# Engineering a minibinder against carnitinyl-CoA dehydratase

An arginine stands out in one loop of carnitinyl-CoA dehydratase from Mycobacteriaceae, a long, positively charged residue beside largely hydrophobic strands. This enzyme was the target for an 83-residue minibinder. All structures and binding outcomes here were predicted by computer, not measured.

Target sequence: MSVAALVERHGNVMVITINRPEARNAVNAAVGTAVGDALEQAQHDPEIRAVVITGAGDKSFCAGADLKAISRRENLYHPDHPEWAFAGYVRHFIDKPTIAAVNGTALGGGTELALASDLVVAEERAKFGLPEVKVGLIAGAGGVFRIVHQLPARSHWRCC

Starting binder: SSEEAKELAEYLRKNLKGVSVEQIEINGKPVLIVDVKDKTAIIIFQEDNRADLILIDKDGKLDPIFLPDMKIEEVLEYIKSLN

This is the structural model for those sequences.
């Protein structure tokens, strides 16, 4: 049985991988629960200094809300924490840096997930499907691109 | 490359005191997570002996430092300067 999100701890960094590559890493209830729980663990674990979130595979970071789950009337928010909003992440308070490692396409809520992070590091192949988002790109080694955007007042990290 | 990441990790473990190094792979790229004093460095390895460096303070009060497209030797010297 594959898990909806992989959660790994490497030194002082937690790495969260949305793990539904066959569904373009779309967010269903299982993803929202797994990601939300992991981020809350990171918030309260003094050994964790930062969180990286990414998508499994090489095609998609996150395609947004799982439309099949919505058609089944599935609640996509964390059942105990609807205030965390999309993917249990987008409005989830954490006072540690969050980094979105955007490995591929981000659509709709997937773009919102990336931009809710303090820093975005994107692969050259990454695409963002949220037309009102203003983006700046700084090319990095190996085709990695960074996105600069305005962040909430409580976050002062540069979007790269 | 994975070989460059392994070489840097071994060097750091052998030559710097109080440094913890873990090598992982994110999206097919080698990554080192380096804990040195009150900072954590995330090193994302690219092609041609280059890497991106993200530096994070333990207490989270300072903005992360992002240094893209560094030569591996520059990354090494930066980590040494923190120790």
């Amino acid at each position: 049985m594959s898990v909806a999100a992989l959660v790994e701890r490497h030194g002082n960094v937690m790495v969260i991988t949305i793990n539904r590559p066959e569904a373009r890493n779309a967010v269903n209830a299982a993803v929202g629960t797994a990601v939300g729980d992991a981020l809350e663990q990171a918030q309260h674990d003094p050994e964790i200094r930062a969180v990286v979130i990414t998508g499994a595979g090489d095609k998609s970071f996150c395609a947004g809300a799982d439309l099949k789950a919505i058609s089944r009337r599935e609640n996509l928010y964390h059942p105990d924490h609807p205030e965390w909003a999309f993917a249990g992440y987008v409005r989830h308070f954490i006072d540690k840096p969050t980094i979105a490692a955007v490995n591929g396409t981000a659509l709709g809520g997937g773009t919102e997930l990336a931009l809710a992070s303090d820093l975005v590091v994107a692969e050259e192949r990454a695409k963002f499907g949220l037309p009102e988002v203003k983006v700046g790109l700084i090319a990095g080694a190996g085709g990695v691109f960074r996105i600069v955007h305005q962040l909430p007042a409580r976050s002062h990290w540069r979007c790269c | 490359s994975s070989e460059e990441a392994k070489e840097l990790a071994e060097y750091l473990r052998k030559n710097l005191k109080g440094v913890s190094v873990e090598q992982i792979e994110i999206n097919g790229k080698p990554v080192l997570i380096v804990d040195v004093k009150d900072k954590t460095a995330i090193i994302i390895f690219q092609e041609d002996n280059r890497a991106d460096l993200i530096l994070i303070d333990k207490d989270g009060k300072l903005d992360p430092i992002f240094l893209p497209d560094m030569k591996i030797e520059e990354v090494l010297e930066y980590i040494k300067s923190l120790n």

Every replacement was made in the binder, and each variant was compared with its parent, the best design up to that point.

## 1. Lys39→Tyr and Phe66→Lys

Predicted binding was essentially unchanged. Strand 3 traded a positive charge for an aromatic ring, and strand 5 did the reverse. Neither this variant nor the starting design could be placed reliably on the target, and the starting design remained the parent.

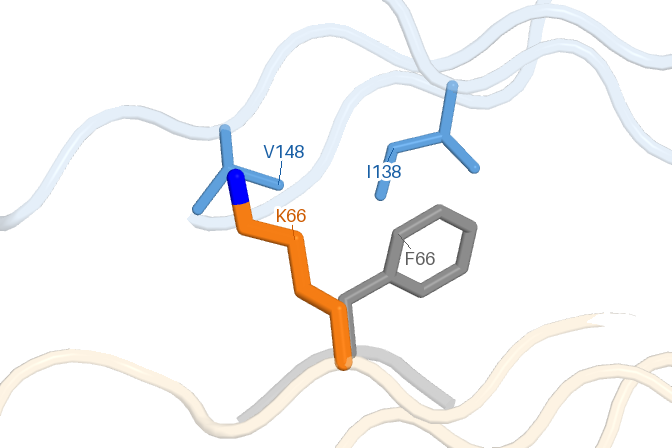
Phe66→Lys, with the old binder laid onto the new pose, the old side chain gray, the new one orange, and target Ile138 and Val148 blue. Only one of the repeated predictions is pictured each time, with dashes for its possible hydrogen bonds; a bond that most other predictions lack is treated as absent in the text.

## 2. Ile33→Val and Pro64→Met

This pair came out about level in the prediction. Shortening a side chain in strand 2 and exchanging a rigid loop proline for flexible methionine left the binding mode unresolved. Neither was kept.

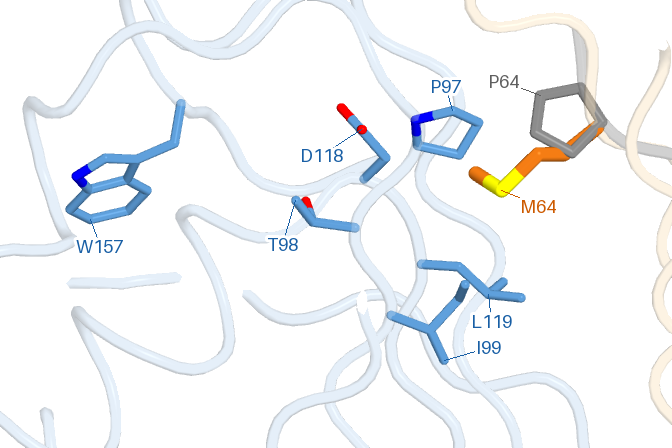
Pro64→Met, with target Pro97, Ile99 and Leu119.

## 3. Arg50→Tyr and Ile56→Thr

The calculation disfavored this variant. Strand 4 lost a positive charge, and one of its hydrophobic residues became smaller and more polar. Without a dependable pose, contacts could not explain the decline.

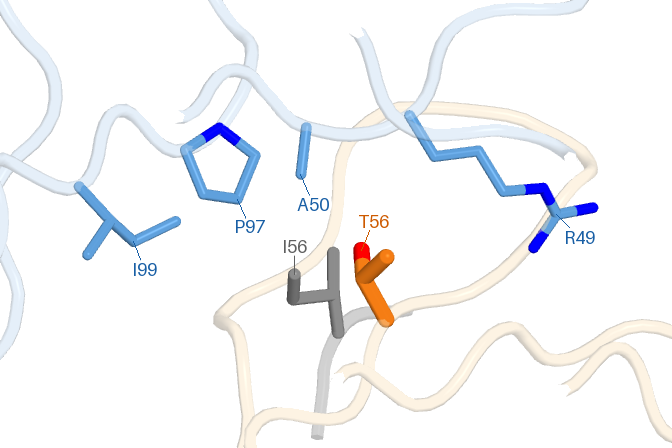
Ile56→Thr, with target Arg49, Ala50, Pro97 and Ile99.

## 4. Asp35→Glu and Gly60→Ser

Predicted binding was greatly improved, and this variant became the parent. A defined interface appeared. Glu35, in strand 2, formed a salt bridge with target Arg49, lay against target Asn12 and hydrogen-bonded to that residue's backbone. Ser60, in a loop, only grazed target Asp95 and Lys96.

Glutamate carries the same charge as aspartate one methylene farther out, and that reach may have let it engage both target loops. Serine may also have helped by restricting the backbone, since the two replacements arrived together.

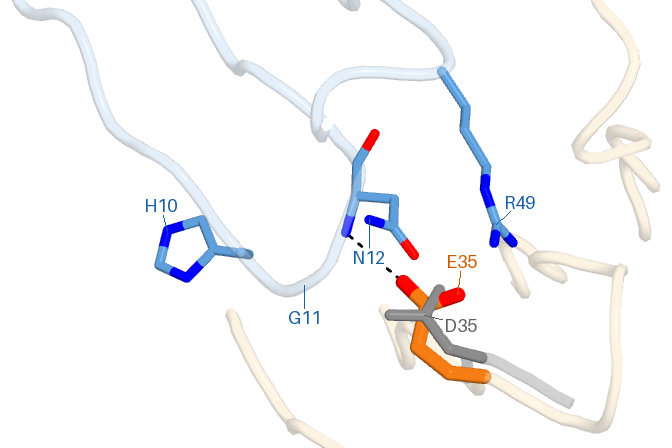
Asp35→Glu, with target His10, Gly11, Asn12 and Arg49.

## 5. Ile44→Glu and Ile56→Leu

The predicted effect was strongly negative. In strand 3, Ile44 had lightly touched target Val121, whereas Glu44 sat near target Glu123, where the like charges probably repelled. In strand 4, Ile56 had rested against target Arg49 and Ala50; leucine met Ala50 and Pro97 instead. Either change could have been costly, and a new backbone hydrogen bond between binder Asp38 and target Arg49 did not compensate.

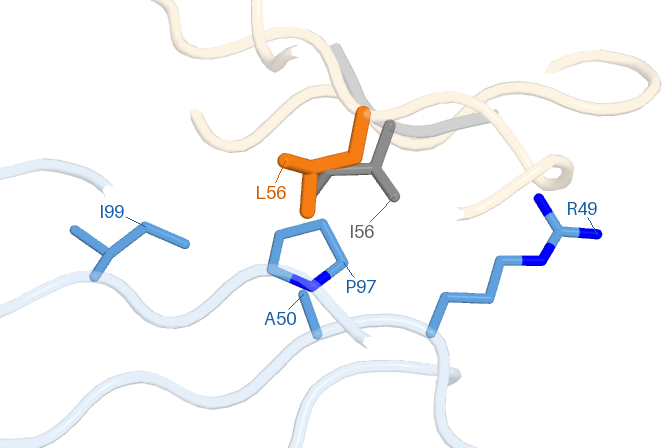
Ile56→Leu, with target Arg49, Ala50, Pro97 and Ile99.

## 6. Gln46→Arg and Asp52→Asn

This variant came out behind in the prediction. Position 46, in strand 3, exchanged a slight contact with target Val144 for packing against target Gly142. Asn52, in strand 4, kept aspartate's marginal contact with target Val121 and also brushed Val144. Added positive charge may have suited this nonpolar patch poorly, but the contacts gave no clear cause.

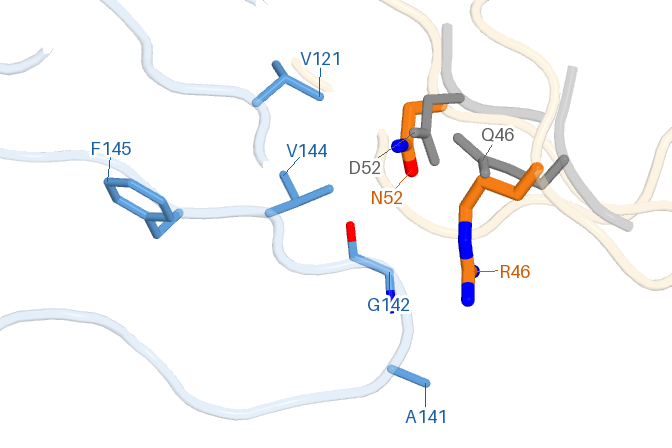
Gln46→Arg and Asp52→Asn, with target Val121, Gly142 and Val144.

## 7. Ile54→Val and Pro64→Tyr

Predicted binding was reduced. Ile54, in strand 4, had packed against target Ile99, while the shorter valine only skimmed target Leu119. Tyr64 retained the loop's contact with target Pro97. The binder shifted, gaining a salt bridge from Asp52 to target Arg146, along with packing of Lys61 against target Asp95 and Pro68 against Arg146. Lost hydrophobic contact or the bulk of tyrosine may have outweighed these additions.

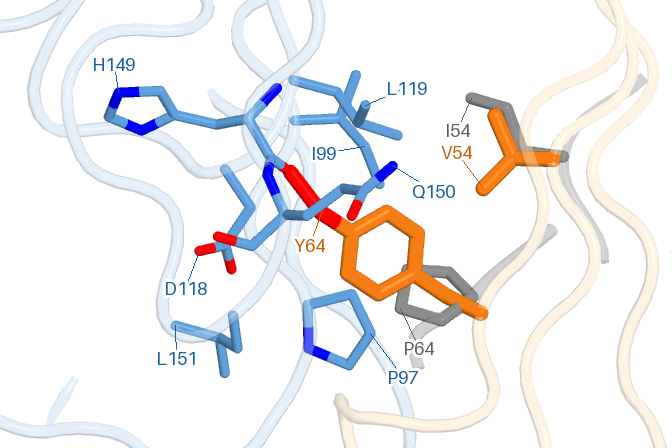
Pro64→Tyr and Ile54→Val, with target Pro97, Ile99 and Leu119.

## 8. Ile42→Glu and Phe66→Tyr

The calculation heavily disfavored this pair, and the binder no longer had a reliable position. In the parent, Ile42 in strand 3 contacted target Val13, and Phe66 in strand 5 covered target Leu119 and Val121. Both replacements brought polar groups to hydrophobic contacts. Burying a carboxylate or hydroxyl without a partner costs energy, a plausible reason for the loss.

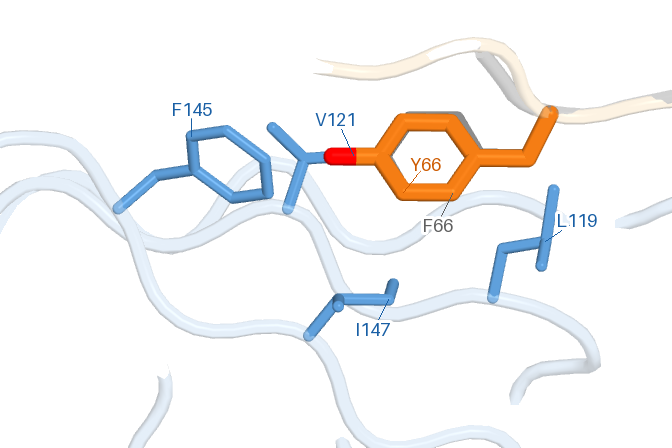
Phe66→Tyr, with the variant laid onto the earlier design's pose beside target Leu119 and Val121.

## 9. Thr40→Glu and Lys58→Gln

Predicted binding fell sharply, and no trustworthy pose remained. Both original residues had engaged target Arg49: Thr40 by a hydrogen bond from strand 3, and Lys58 by packing from a loop. Although glutamate might seem a natural partner for arginine, the existing fit apparently mattered more than extra negative charge.

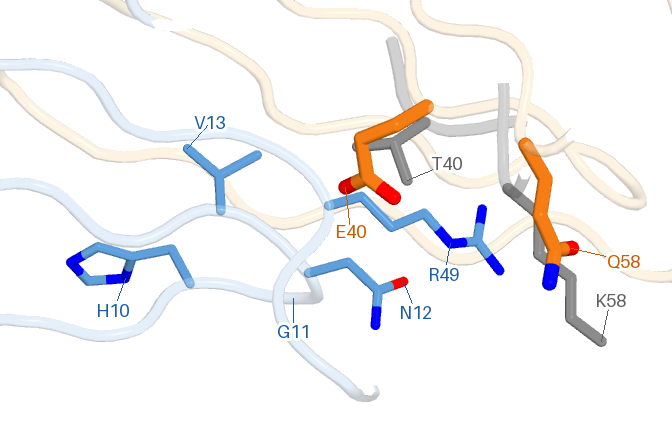
Thr40→Glu and Lys58→Gln, with target Asn12, Val13 and Arg49.

## 10. Thr40→Val and Asp52→Glu

The variant finished far behind its parent in the prediction. Valine resembles threonine in shape but lacks its hydroxyl, and Val40 gave up the hydrogen bond to target Arg49 for faint contacts with target Asn12 and Val13. Glu52 reached target Trp157, and the pose shifted. Binder Glu35 lost its salt bridge and hydrogen bond, and binder Ile56 lost its packing against Arg49. The hydroxyl may have supported this network, though the longer Glu52 could also have displaced it.

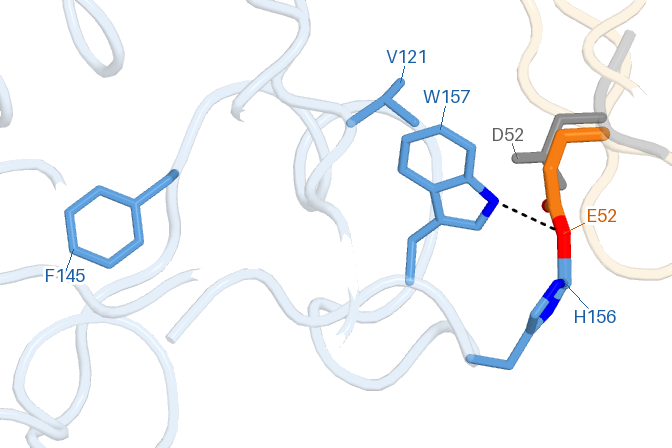
Asp52→Glu, with target Val121, Phe145, His156 and Trp157.

## 11. Glu35→Gln and Lys39→Glu

Here the predicted effect was negative. Gln35 had glutamate's length without its charge. It lost the salt bridge to target Arg49 and the hydrogen bond to target Asn12, which it now scarcely touched. Binder Thr40 switched its hydrogen bond from Arg49 to Asn12. Position 39 stayed at the fringe of Arg49, so neutralizing position 35 seemed the likelier cause.

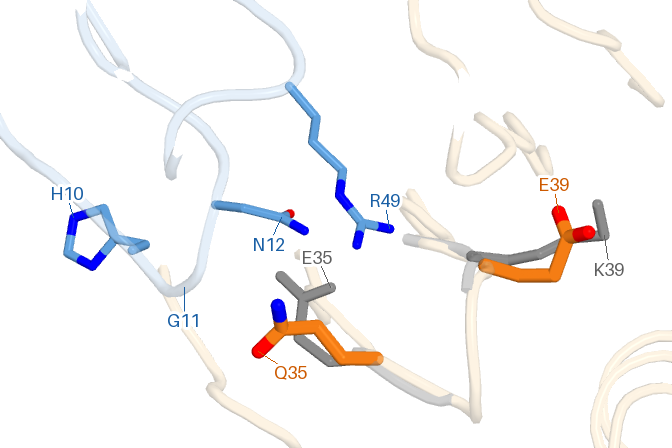
Glu35→Gln and Lys39→Glu, with target Asn12 and Arg49.

## 12. Glu22→Ser and Asp69→Glu

These replacements were disfavored by the calculation. Glu22, in strand 1, had packed against target His10 and hydrogen-bonded to both it and the backbone of target Gly11. Serine, presumably too short, kept only glancing contacts. Loop position 69 had no persistent target contact in either form. New packing of binder Glu35 against Gly11 and binder Ile44 against target Val121 did not make up the difference.

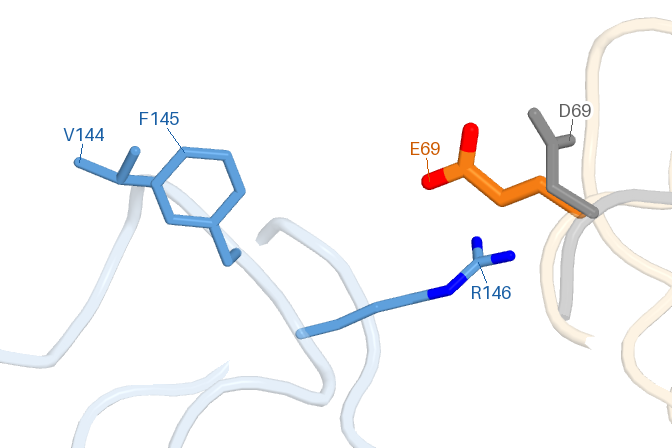
Asp69→Glu, with target Val144, Phe145 and Arg146.

## 13. Lys39→Met and Phe66→Met

Predicted binding was greatly reduced. Met39, like lysine, hardly reached target Arg49. Met66 kept the contact with target Val121 but lost that with target Leu119. This suggested that hydrophobicity alone was insufficient at position 66, where the broad phenyl ring had spanned both residues.

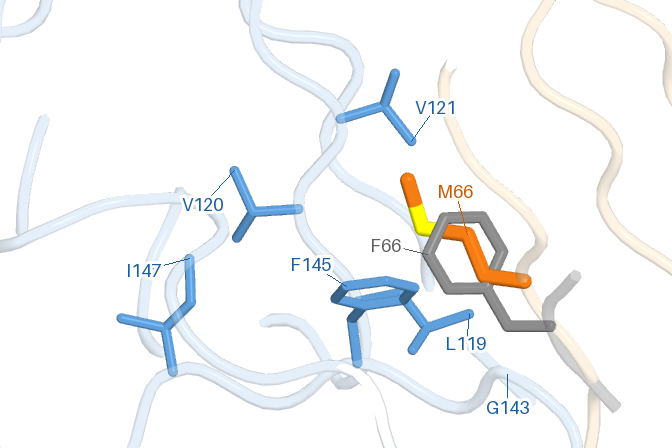
Phe66→Met, with target Leu119, Val121 and Phe145.

## 14. Asn27→Gly and Leu67→Thr

The calculation favored this variant, which became the parent. Asn27, in a loop, had hydrogen-bonded to target Thr54 and the backbone of target Gly55, and had packed against target Asn103. Glycine made only light contacts with target Thr54, Asn103 and Glu123. However, binder Ile26 now settled against target Val52, and binder Glu35 against target Gly11.

A more flexible loop may have allowed packing worth more than the lost hydrogen bonds. Position 67, in strand 5, had no lasting target contact before or after, but could have contributed indirectly.

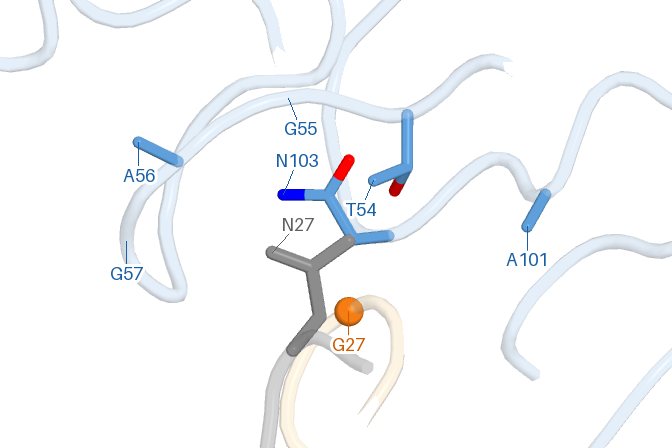
Asn27→Gly, with target Thr54, Gly55 and Asn103.

## 15. Glu47→Ser and Leu62→Ile

This pair came out ahead in the prediction and was retained. Neither position 47 in strand 3 nor position 62 in a loop held a steady contact with the target in either design, so the contacts did not explain the gain.

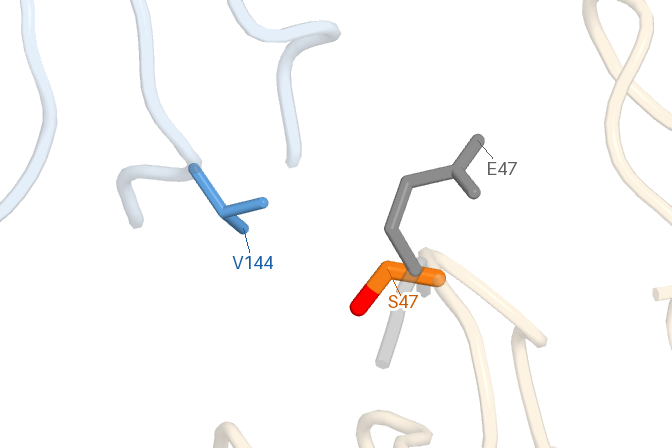
Glu47→Ser, with target Val144.

## The resulting design

Variant 15 was the best overall, with a confidently modelled interface and predicted binding far better than the starting design's. It carried Asn27→Gly, Asp35→Glu, Glu47→Ser, Gly60→Ser, Leu62→Ile and Leu67→Thr.

Final binder: SSEEAKELAEYLRKNLKGVSVEQIEIGGKPVLIVEVKDKTAIIIFQSDNRADLILIDKDSKIDPIFTPDMKIEEVLEYIKSLN

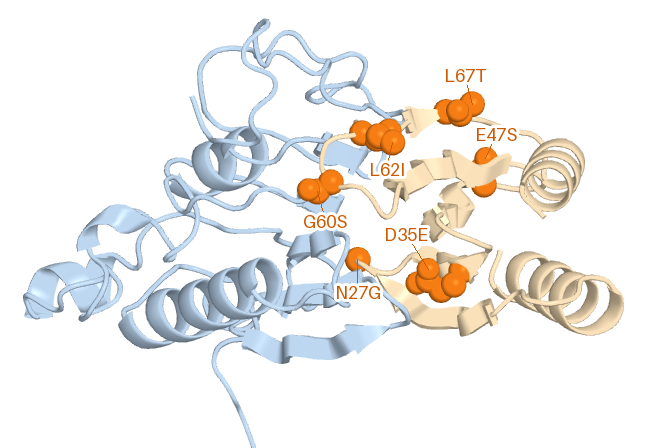
The final complex, with the target pale blue, the binder pale orange, and side chains that differ from the start as orange spheres.

## What this target wants from a binder

Because replacements came in pairs, preferences at single positions remain inferences. The predictions favored a closely fitted cluster around target Arg49: a long acidic side chain at binder position 35, a small hydroxyl-bearing one at 40, and packing from Ile56 and Lys58. Binder Glu22 and Ser60 added hydrogen bonds to target His10 and the backbone of target Asp95, respectively.

Along the target's strands, the predictions favored nonpolar partners. Binder Ile42 met target Val13, Ile44 met target Val121, Ile54 met target Ile99 and Leu119, and the ring of Phe66 spanned Leu119 and Val121. A glycine at binder position 27 accompanied closer packing of neighboring Ile26 against target Val52.

The calculation disfavored variants that put acids at binder positions 42 or 44, shortened 22 or 54, neutralized 35, or replaced Thr40, Ile56 or Phe66 in the established interface.